Researcher: This site on an HTH AsnC-type domain-containing protein sets a strand beside a helix, mixing greasy side chains with charged and polar ones. A binder has to satisfy backbone hydrogen bonds and cover nonpolar surface without stranding polar groups. Ours is an 83-residue minibinder.

The target sequence: MKKEKALDDIDKNIIRILQEDARTSYREIQDSLGISIGTIHNRISKLRDYGIIEGYTLKLNNVKLGYKLTFLIRINCDGKHTEEILNEIKKTPEVCSIFHTTGEQSAALICRFKSSEDVHNFIRELNEKEFITRTNSNMILKEYKNSSFVEM

The starting design: HSHSLDIVLSIQMRPRKTRDKSPRFDLDFRLDIDVDDDDDDDDDKEIIKQALSFFFEMRSRFASDRRYSLSARVRVRFRRRRR

Predicted starting complex, target first:
Amino acid sequence: MKKEKALDDIDKNIIRILQEDARTSYREIQDSLGISIGTIHNRISKLRDYGIIEGYTLKLNNVKLGYKLTFLIRINCDGKHTEEILNEIKKTPEVCSIFHTTGEQSAALICRFKSSEDVHNFIRELNEKEFITRTNSNMILKEYKNSSFVEM
Amino acid sequence: HSHSLDIVLSIQMRPRKTRDKSPRFDLDFRLDIDVDDDDDDDDDKEIIKQALSFFFEMRSRFASDRRYSLSARVRVRFRRRRR
């Protein structure tokens, strides 16, 4: 069984440009890289077909949307019920990330809230879940970097 | 610039062994602030103000909630200048 060919420099440079601004036109990419629009189209089509480019979305400023409070919340729960609990928690819009982890903690959450009342309500709801044995919530003071992808 | 302000704000919760009785949870709420005594950064002052406001608001909310046995602590320490 043959392995899929690794990305070449053209593929990587196209990805780098689109990581900066996904609305970059094919003409702008051509001006930057010196390759034909046909080549750009074919390479982007292949990256999509292989599943490397999964889609396009918005970056939003959570603070300007009113979400001024960011927390790292660590959860210990009964190992038999961890997946069930995390699937329930992911339905809450304020929960931006959930990681099921190895070690003593079962999961780590990144949560964003508008008010201390919302934090209090979330912590109450979390504590009421039957199989949670411990939670630890830490306020995040500053986000130096928060990226959902590896920069090429 | 680094180390002029260190803040730890944490909320730790554990269910008590006797869950059928009030309070049902032990809650440890901690705010520790360590700041250089010559720190006059306006951003640092605002972060301290927000952390203190949040701490006292949440302490009040948990203190009135019969489900929790609350242990709440705030410490503010000013470090001496070394120059």

Modeller: Every structure and every shift in binding here is computed, not measured. The binder's first strand pairs with the target strand from Thr133 to Met139, while its helix lies against the target helix bearing Ser116 and His120. Each candidate is compared with the template, meaning the best design so far.

Researcher: Binder Gln12, in the pairing strand, hydrogen bonds to target Arg134 and rests against Asn136. What does p.Gln12Asp do?

Modeller: It comes out ahead in the prediction and becomes the template. Asp12 forms a salt bridge with Arg134 and a hydrogen bond to Asn136. A negative charge probably suits that arginine better than a neutral amide does.

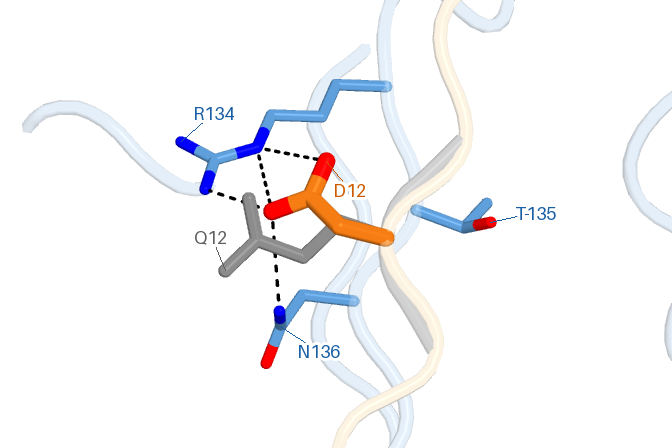
The change p.Gln12Asp beside target Arg134, Thr135 and Asn136, with the old side chain gray, the new one orange and target residues blue. Dashes in these pictures mark polar contacts in a single prediction; some don't hold up in repeat predictions, and the text doesn't count them.

Researcher: Next door, binder Met13 lies against target Asn127 and pairs its backbone with Thr135. What about p.Met13Gln?

Modeller: That candidate is far less likely to bind, by the model, and the template stays. No reliable pose emerges, so I can only infer that an amide is poorly tolerated where the strand meets the target helix.

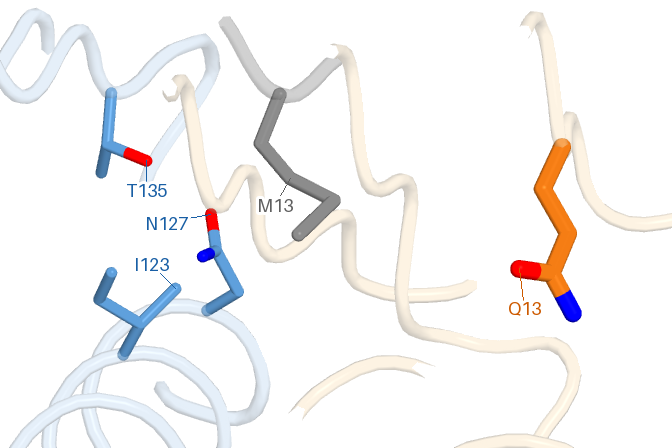
The p.Met13Gln variant laid onto the template's pose, with target Ile123, Asn127 and Thr135.

Researcher: Ile47, in the binder's helix, only grazes target Leu141. And p.Ile47Thr?

Modeller: The prediction is about level, so it is not kept. Thr47 has no lasting contact with the target, which suggests the original touch contributes little.

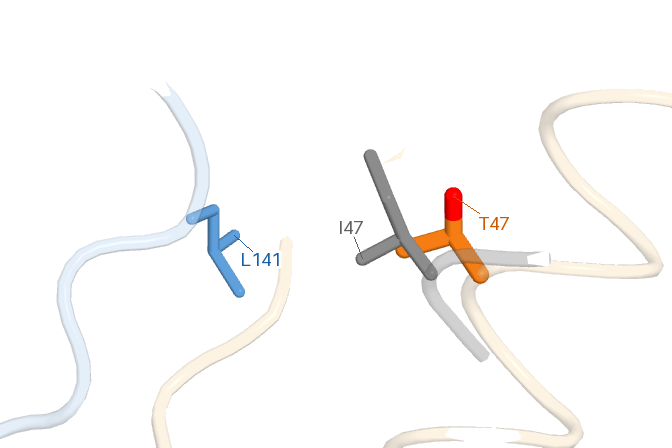
The change p.Ile47Thr near target Leu141.

Researcher: Now p.Met13Ile together with p.Arg61Met. Met13 meets target Asn127 and Thr135, and Arg61, in the binder's helix, leans on target Glu117 and His120.

Modeller: The pair is expected to enhance affinity, and both enter the template. Ile13 keeps the same contacts, and Met61 adds target Ser116, although binder Ile11 and Arg67 stop packing against target Ile123 and Arg124. Isoleucine favors strands, and methionine may fit the helix surface better, but neither can take the credit alone.

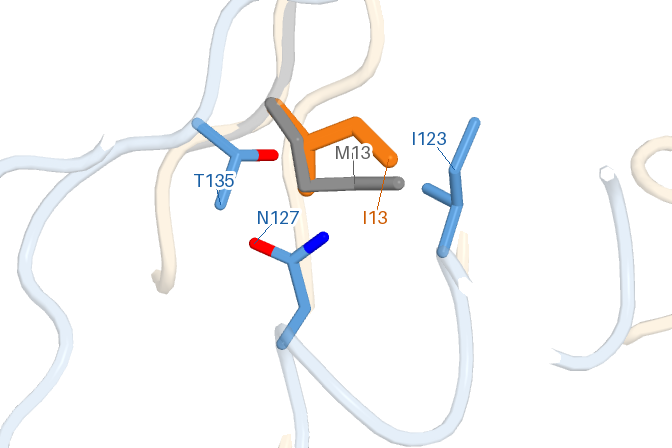
The change p.Met13Ile with target Ile123, Asn127 and Thr135.

Researcher: Binder Ile13 now sits against target Asn127, its backbone bonded to Thr135. What follows from p.Ile13Val?

Modeller: It ties with the template by the score and is set aside. Valine preserves both interactions, while binder Ile11 and Phe62 settle against target Ile123. A slightly smaller branched side chain seems sufficient.

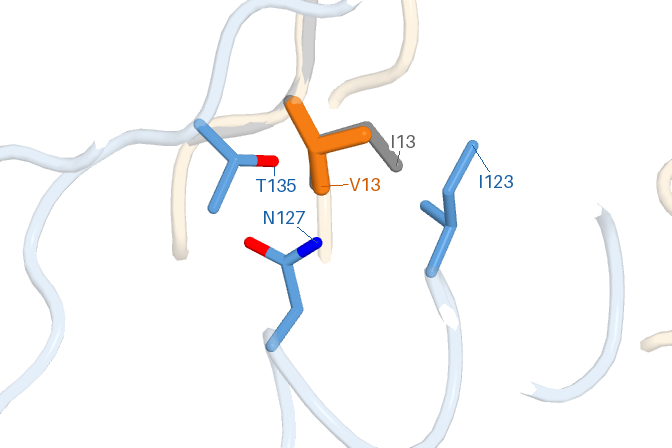
The change p.Ile13Val with target Ile123, Asn127 and Thr135.

Researcher: And p.Ile13Asn, replacing that same contact with target Asn127?

Modeller: It falls far behind in the prediction. Asn13 holds no steady contact, and its neighbors suffer too: Asp12 loses its hydrogen bond to target Asn136, and Arg14 no longer rests on target Arg134. As with glutamine, a polar amide here appears to unsettle the interface.

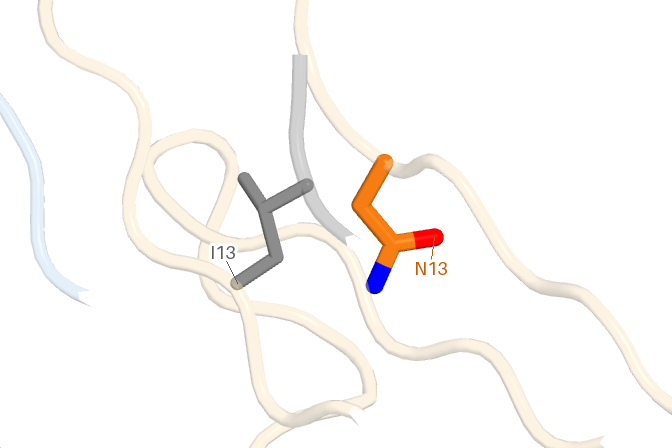
The change p.Ile13Asn, with the template laid onto the new pose and no target residue close enough to draw.

Researcher: Binder Leu9 packs against target Met139 and makes backbone hydrogen bonds with it and Asn138. How does p.Leu9Tyr fare?

Modeller: It is inferior by the score, so leucine stays. The ring reaches target Phe71 as well as Met139, but the backbone pairing with Met139 disappears. The extra bulk may push the strands apart, costing more than the new contact returns.

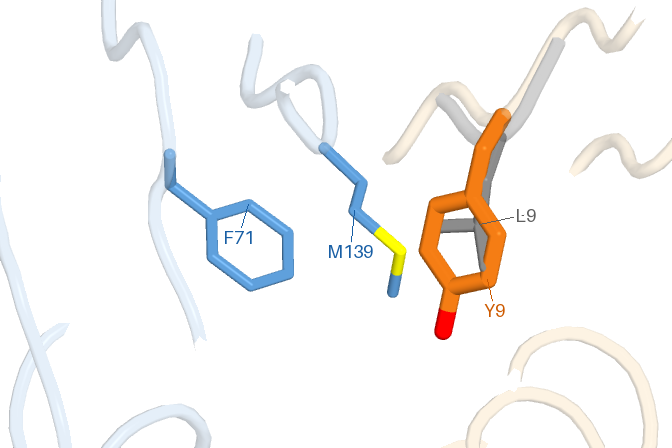
The change p.Leu9Tyr beside target Phe71 and Met139.

Researcher: Take p.Ile13Ala with p.Arg67Lys. Ile13 contacts target Asn127 and Thr135; Arg67, in a binder loop, forms a salt bridge with target Glu128 close to the like charge of Arg124.

Modeller: Predicted binding hardly moves, and neither is kept. Ala13 retains the backbone bond but gives up Asn127, while Lys67 reproduces both charge interactions. Binder Ile11 and Phe62 gain contact with target Ile123, and binder Phe25 with Glu128, perhaps compensating. In this combination, at least, position 13 can be small and nonpolar.

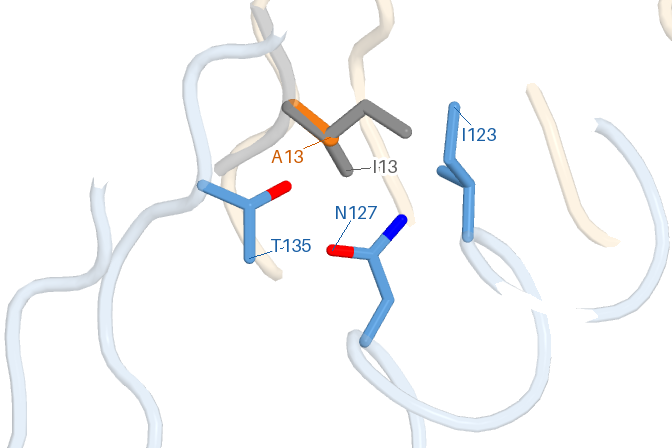
The change p.Ile13Ala with target Ile123, Asn127 and Thr135.

Researcher: Binder Ser10 hydrogen bonds to target Asn136, while Arg19, in a loop, has no regular partner on the target. What of p.Ser10Val plus p.Arg19Ala?

Modeller: The candidate is about as likely to bind, by the model, and the template stands. Val10 merely brushes target Asn136, Ser137 and Asn138, and Ala19 stays clear. Binder Leu9 loses its bond to Asn138, but the repulsion between binder Arg67 and target Arg124 also goes. The serine's hydrogen bond looks dispensable here.

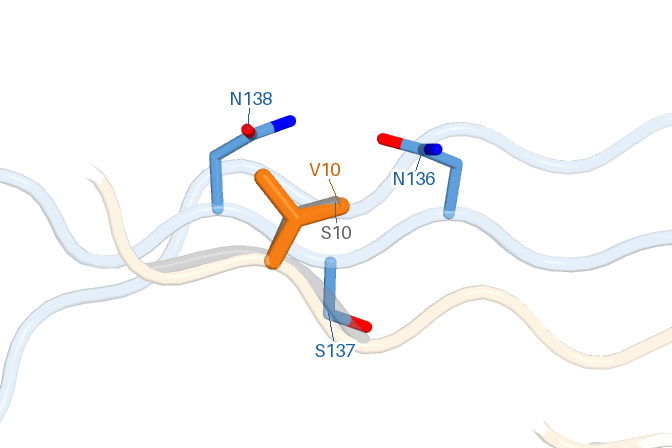
The change p.Ser10Val beside target Asn136, Ser137 and Asn138.

Researcher: Tyr68, in the binder's third strand, lightly touches target Arg124 and Asn127 in this template. What happens with p.Tyr68Gln?

Modeller: It is expected to reduce affinity and is dropped. Gln68 makes no stable target contact, though binder Phe62 gains Ile123. Such faint contacts do not explain the loss; the ring may help support the binder's own fold.

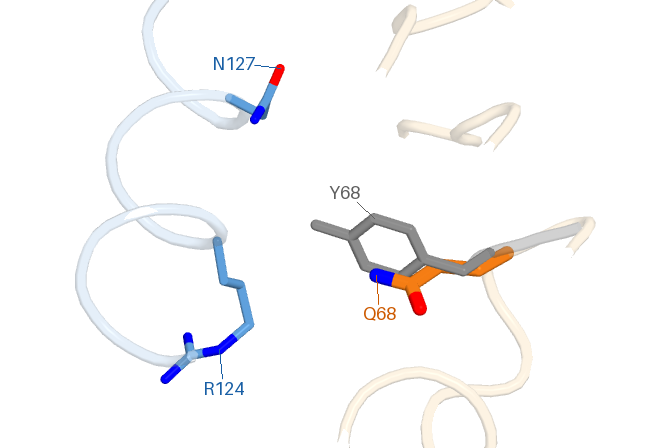
The change p.Tyr68Gln near target Arg124 and Asn127.

Researcher: Binder Ile11 pairs its backbone with target Ser137. Does p.Ile11Met matter?

Modeller: It comes out even in the prediction, so isoleucine remains. Met11 keeps the pairing and adds packing against target Ile123 and Ser137. There seems to be room for a longer side chain, but no clear reward.

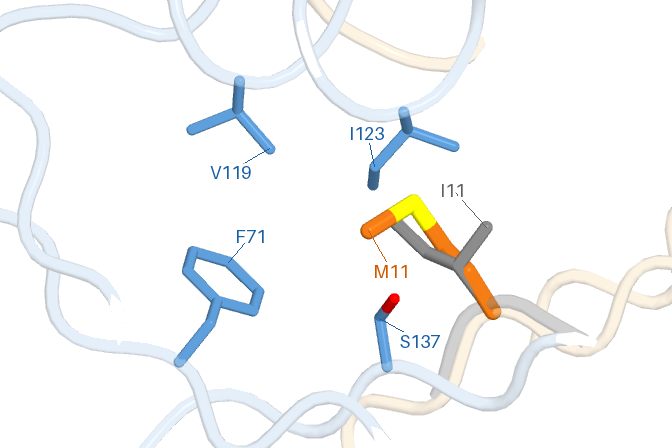
The change p.Ile11Met among target Phe71, Val119, Ile123 and Ser137.

Researcher: Consider p.Asp12Ser with p.Phe62Tyr. Asp12 engages target Arg134 and Asn136, and Phe62, in the binder's helix, rests on target His120.

Modeller: Together they are far inferior by the score, and both are discarded. Ser12 loses the salt bridge and hydrogen bond, Tyr62 still meets His120, and binder Met58 slips off target Val119. Losing the charge is a plausible cause, given the earlier result for aspartate, but the tyrosine could share the blame.

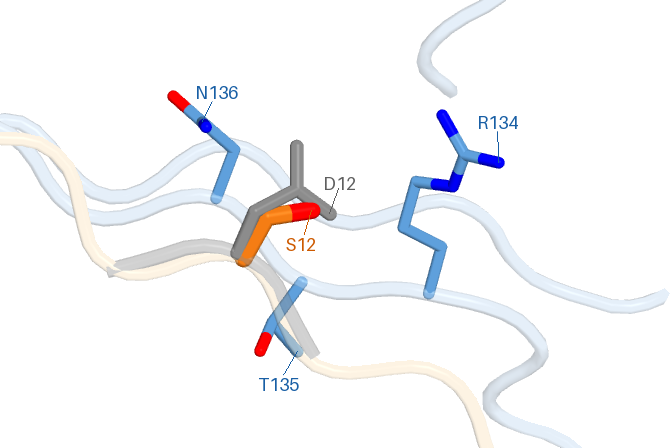
The change p.Asp12Ser beside target Arg134, Thr135 and Asn136.

Researcher: What about p.Leu9Ile with p.Met58Asn? Leu9 engages target Asn138 and Met139, while Met58, in the binder's helix, covers target Ser116, Val119 and His120.

Modeller: The model makes this candidate much less likely to bind. Ile9 keeps leucine's interactions, whereas Asn58 trades its packing for a hydrogen bond to Ser116. That points toward the short, polar asparagine leaving the helix uncovered, though the changes are not separated.

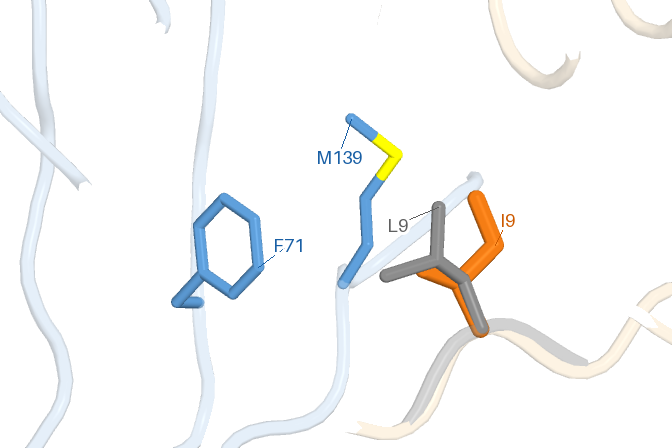
The change p.Leu9Ile beside target Phe71 and Met139.

Researcher: At the end of the pairing strand, binder Pro15 lies against target Thr133. And p.Pro15Lys?

Modeller: This one is superior by the score and becomes the template. Lys15 still packs against Thr133, now pairs with its backbone, and hydrogen bonds to the backbone of target Asn127, Lys129 and Ile132. Binder Ser10 loses its bond to Asn136. Proline has no backbone NH, so replacing it probably extends the pairing, while the lysine's amine can cap exposed carbonyls where the target helix ends.

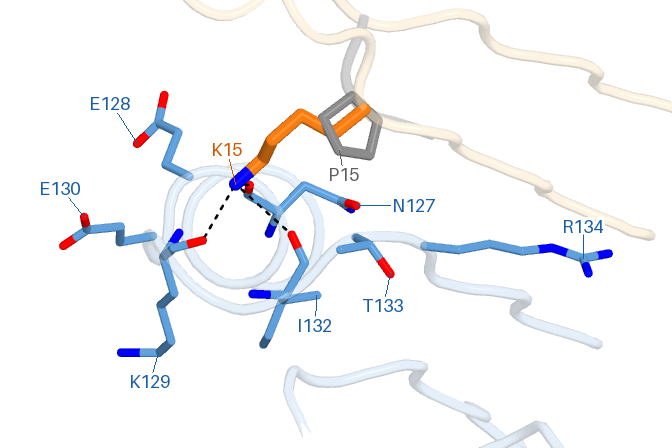
The change p.Pro15Lys beside the target stretch that includes Asn127, Lys129, Ile132 and Thr133.

Researcher: Then p.Leu9Ala with p.Lys15Glu. Leu9 holds target Asn138 and Met139, and Lys15 has those bonds around the helix end and to Thr133.

Modeller: A large reduction in affinity is expected, so the template holds. Glu15 keeps the Thr133 contacts but loses the other backbone bonds, as a carboxylate cannot donate to carbonyls. Ala9 only skims the target strand, and binder Phe54 loses target Leu69. Both ends of the pairing strand lose contacts, and either could be responsible.

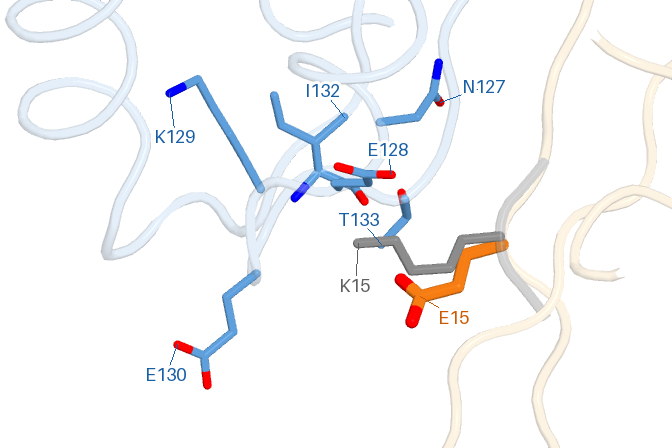
The change p.Lys15Glu near target Asn127, Lys129, Ile132 and Thr133.

Researcher: Phe56 is in the binder's helix, with no consistent target contact. What does p.Phe56Asn give?

Modeller: Essentially no difference in the prediction, and it is not adopted. Asn56 also stays off the target, probably because this position faces away from the interface.

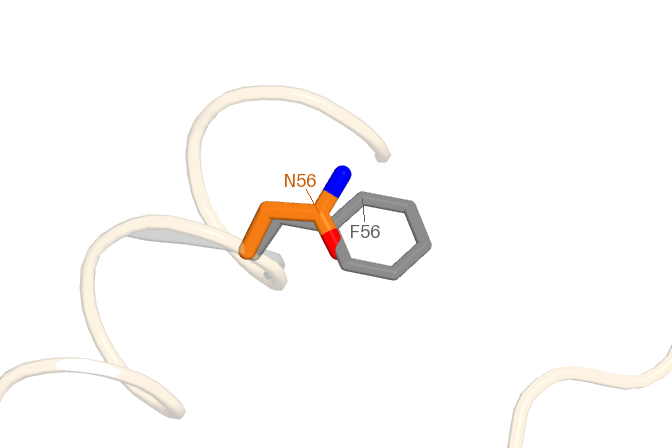
The change p.Phe56Asn, with no target residue near enough to show.

Researcher: Binder Phe62 rests on target His120. How about p.Phe62Trp on its own?

Modeller: It is neither superior nor inferior by the score, so phenylalanine stays. The larger ring keeps His120 and reaches target Ile123. It appears to fit without adding a net benefit.

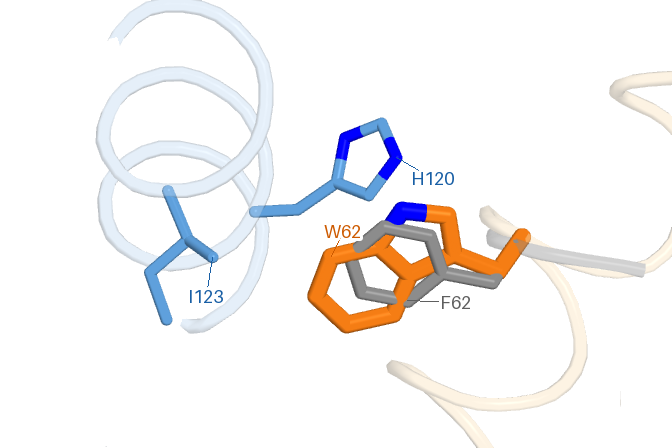
The change p.Phe62Trp beside target His120 and Ile123.

Researcher: And p.Met58Gln combined with p.Phe62Trp? Met58 covers target Ser116, Val119 and His120, and Phe62 meets His120.

Modeller: Expected affinity is about unchanged, and neither is carried forward. Gln58 exchanges packing for hydrogen bonds to Ser116, including its backbone, while Trp62 spreads over target His120, Ile123 and Arg124. So position 58 can be polar in this setting. Glutamine's greater length or the tryptophan's wider coverage may explain the contrast with the asparagine candidate.

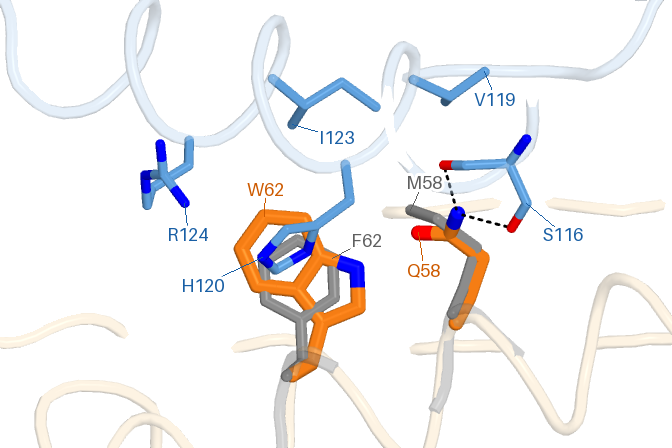
The changes p.Met58Gln and p.Phe62Trp against target Ser116, Val119, His120, Ile123 and Arg124.

Researcher: Which design is best overall?

Modeller: The one carrying p.Gln12Asp, p.Met13Ile, p.Pro15Lys and p.Arg61Met. It comes out far ahead of the start in the prediction, with a confidently modelled interface.

Its sequence: HSHSLDIVLSIDIRKRKTRDKSPRFDLDFRLDIDVDDDDDDDDDKEIIKQALSFFFEMRSMFASDRRYSLSARVRVRFRRRRR

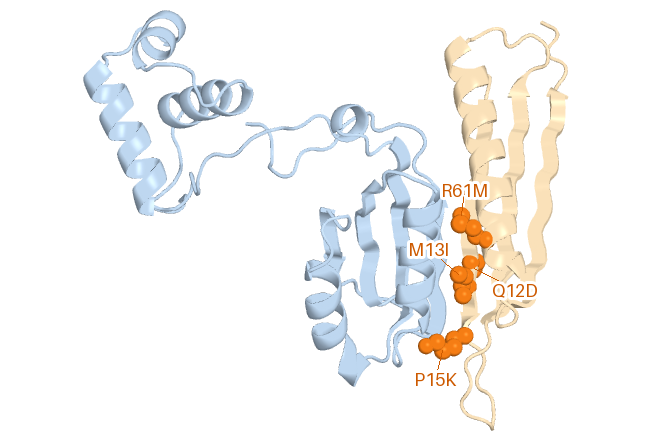
The final complex, with the target pale blue, the binder pale orange and side chains that differ from the start as orange spheres.

Researcher: What does this target want from a binder?

Modeller: The predictions favor a strand paired along target Thr133 to Met139. On that binder strand they favor leucine at 9 against target Met139, aspartate at 12 facing Arg134 and Asn136, a nonpolar residue at 13, and lysine at 15 to reach the backbone where the target helix ends.

On the binder's helix, the favored design has a nonpolar face: Phe54 against target Leu69, Phe71, Val119 and Met139, methionines at 58 and 61 around Ser116 and His120, and phenylalanine at 62, where tryptophan does about as well. Binder Phe54 is never varied, so its role rests on contacts alone. Tyr68 is worth keeping despite its light contact.

The predictions argue against amides at binder position 13, tyrosine at 9 and proline at 15. Serine at 12, asparagine at 58, alanine at 9 and glutamate at 15 are also suspect, though each appears only alongside another change. Extra packing alone, as at 11 and 62, brings no predicted gain.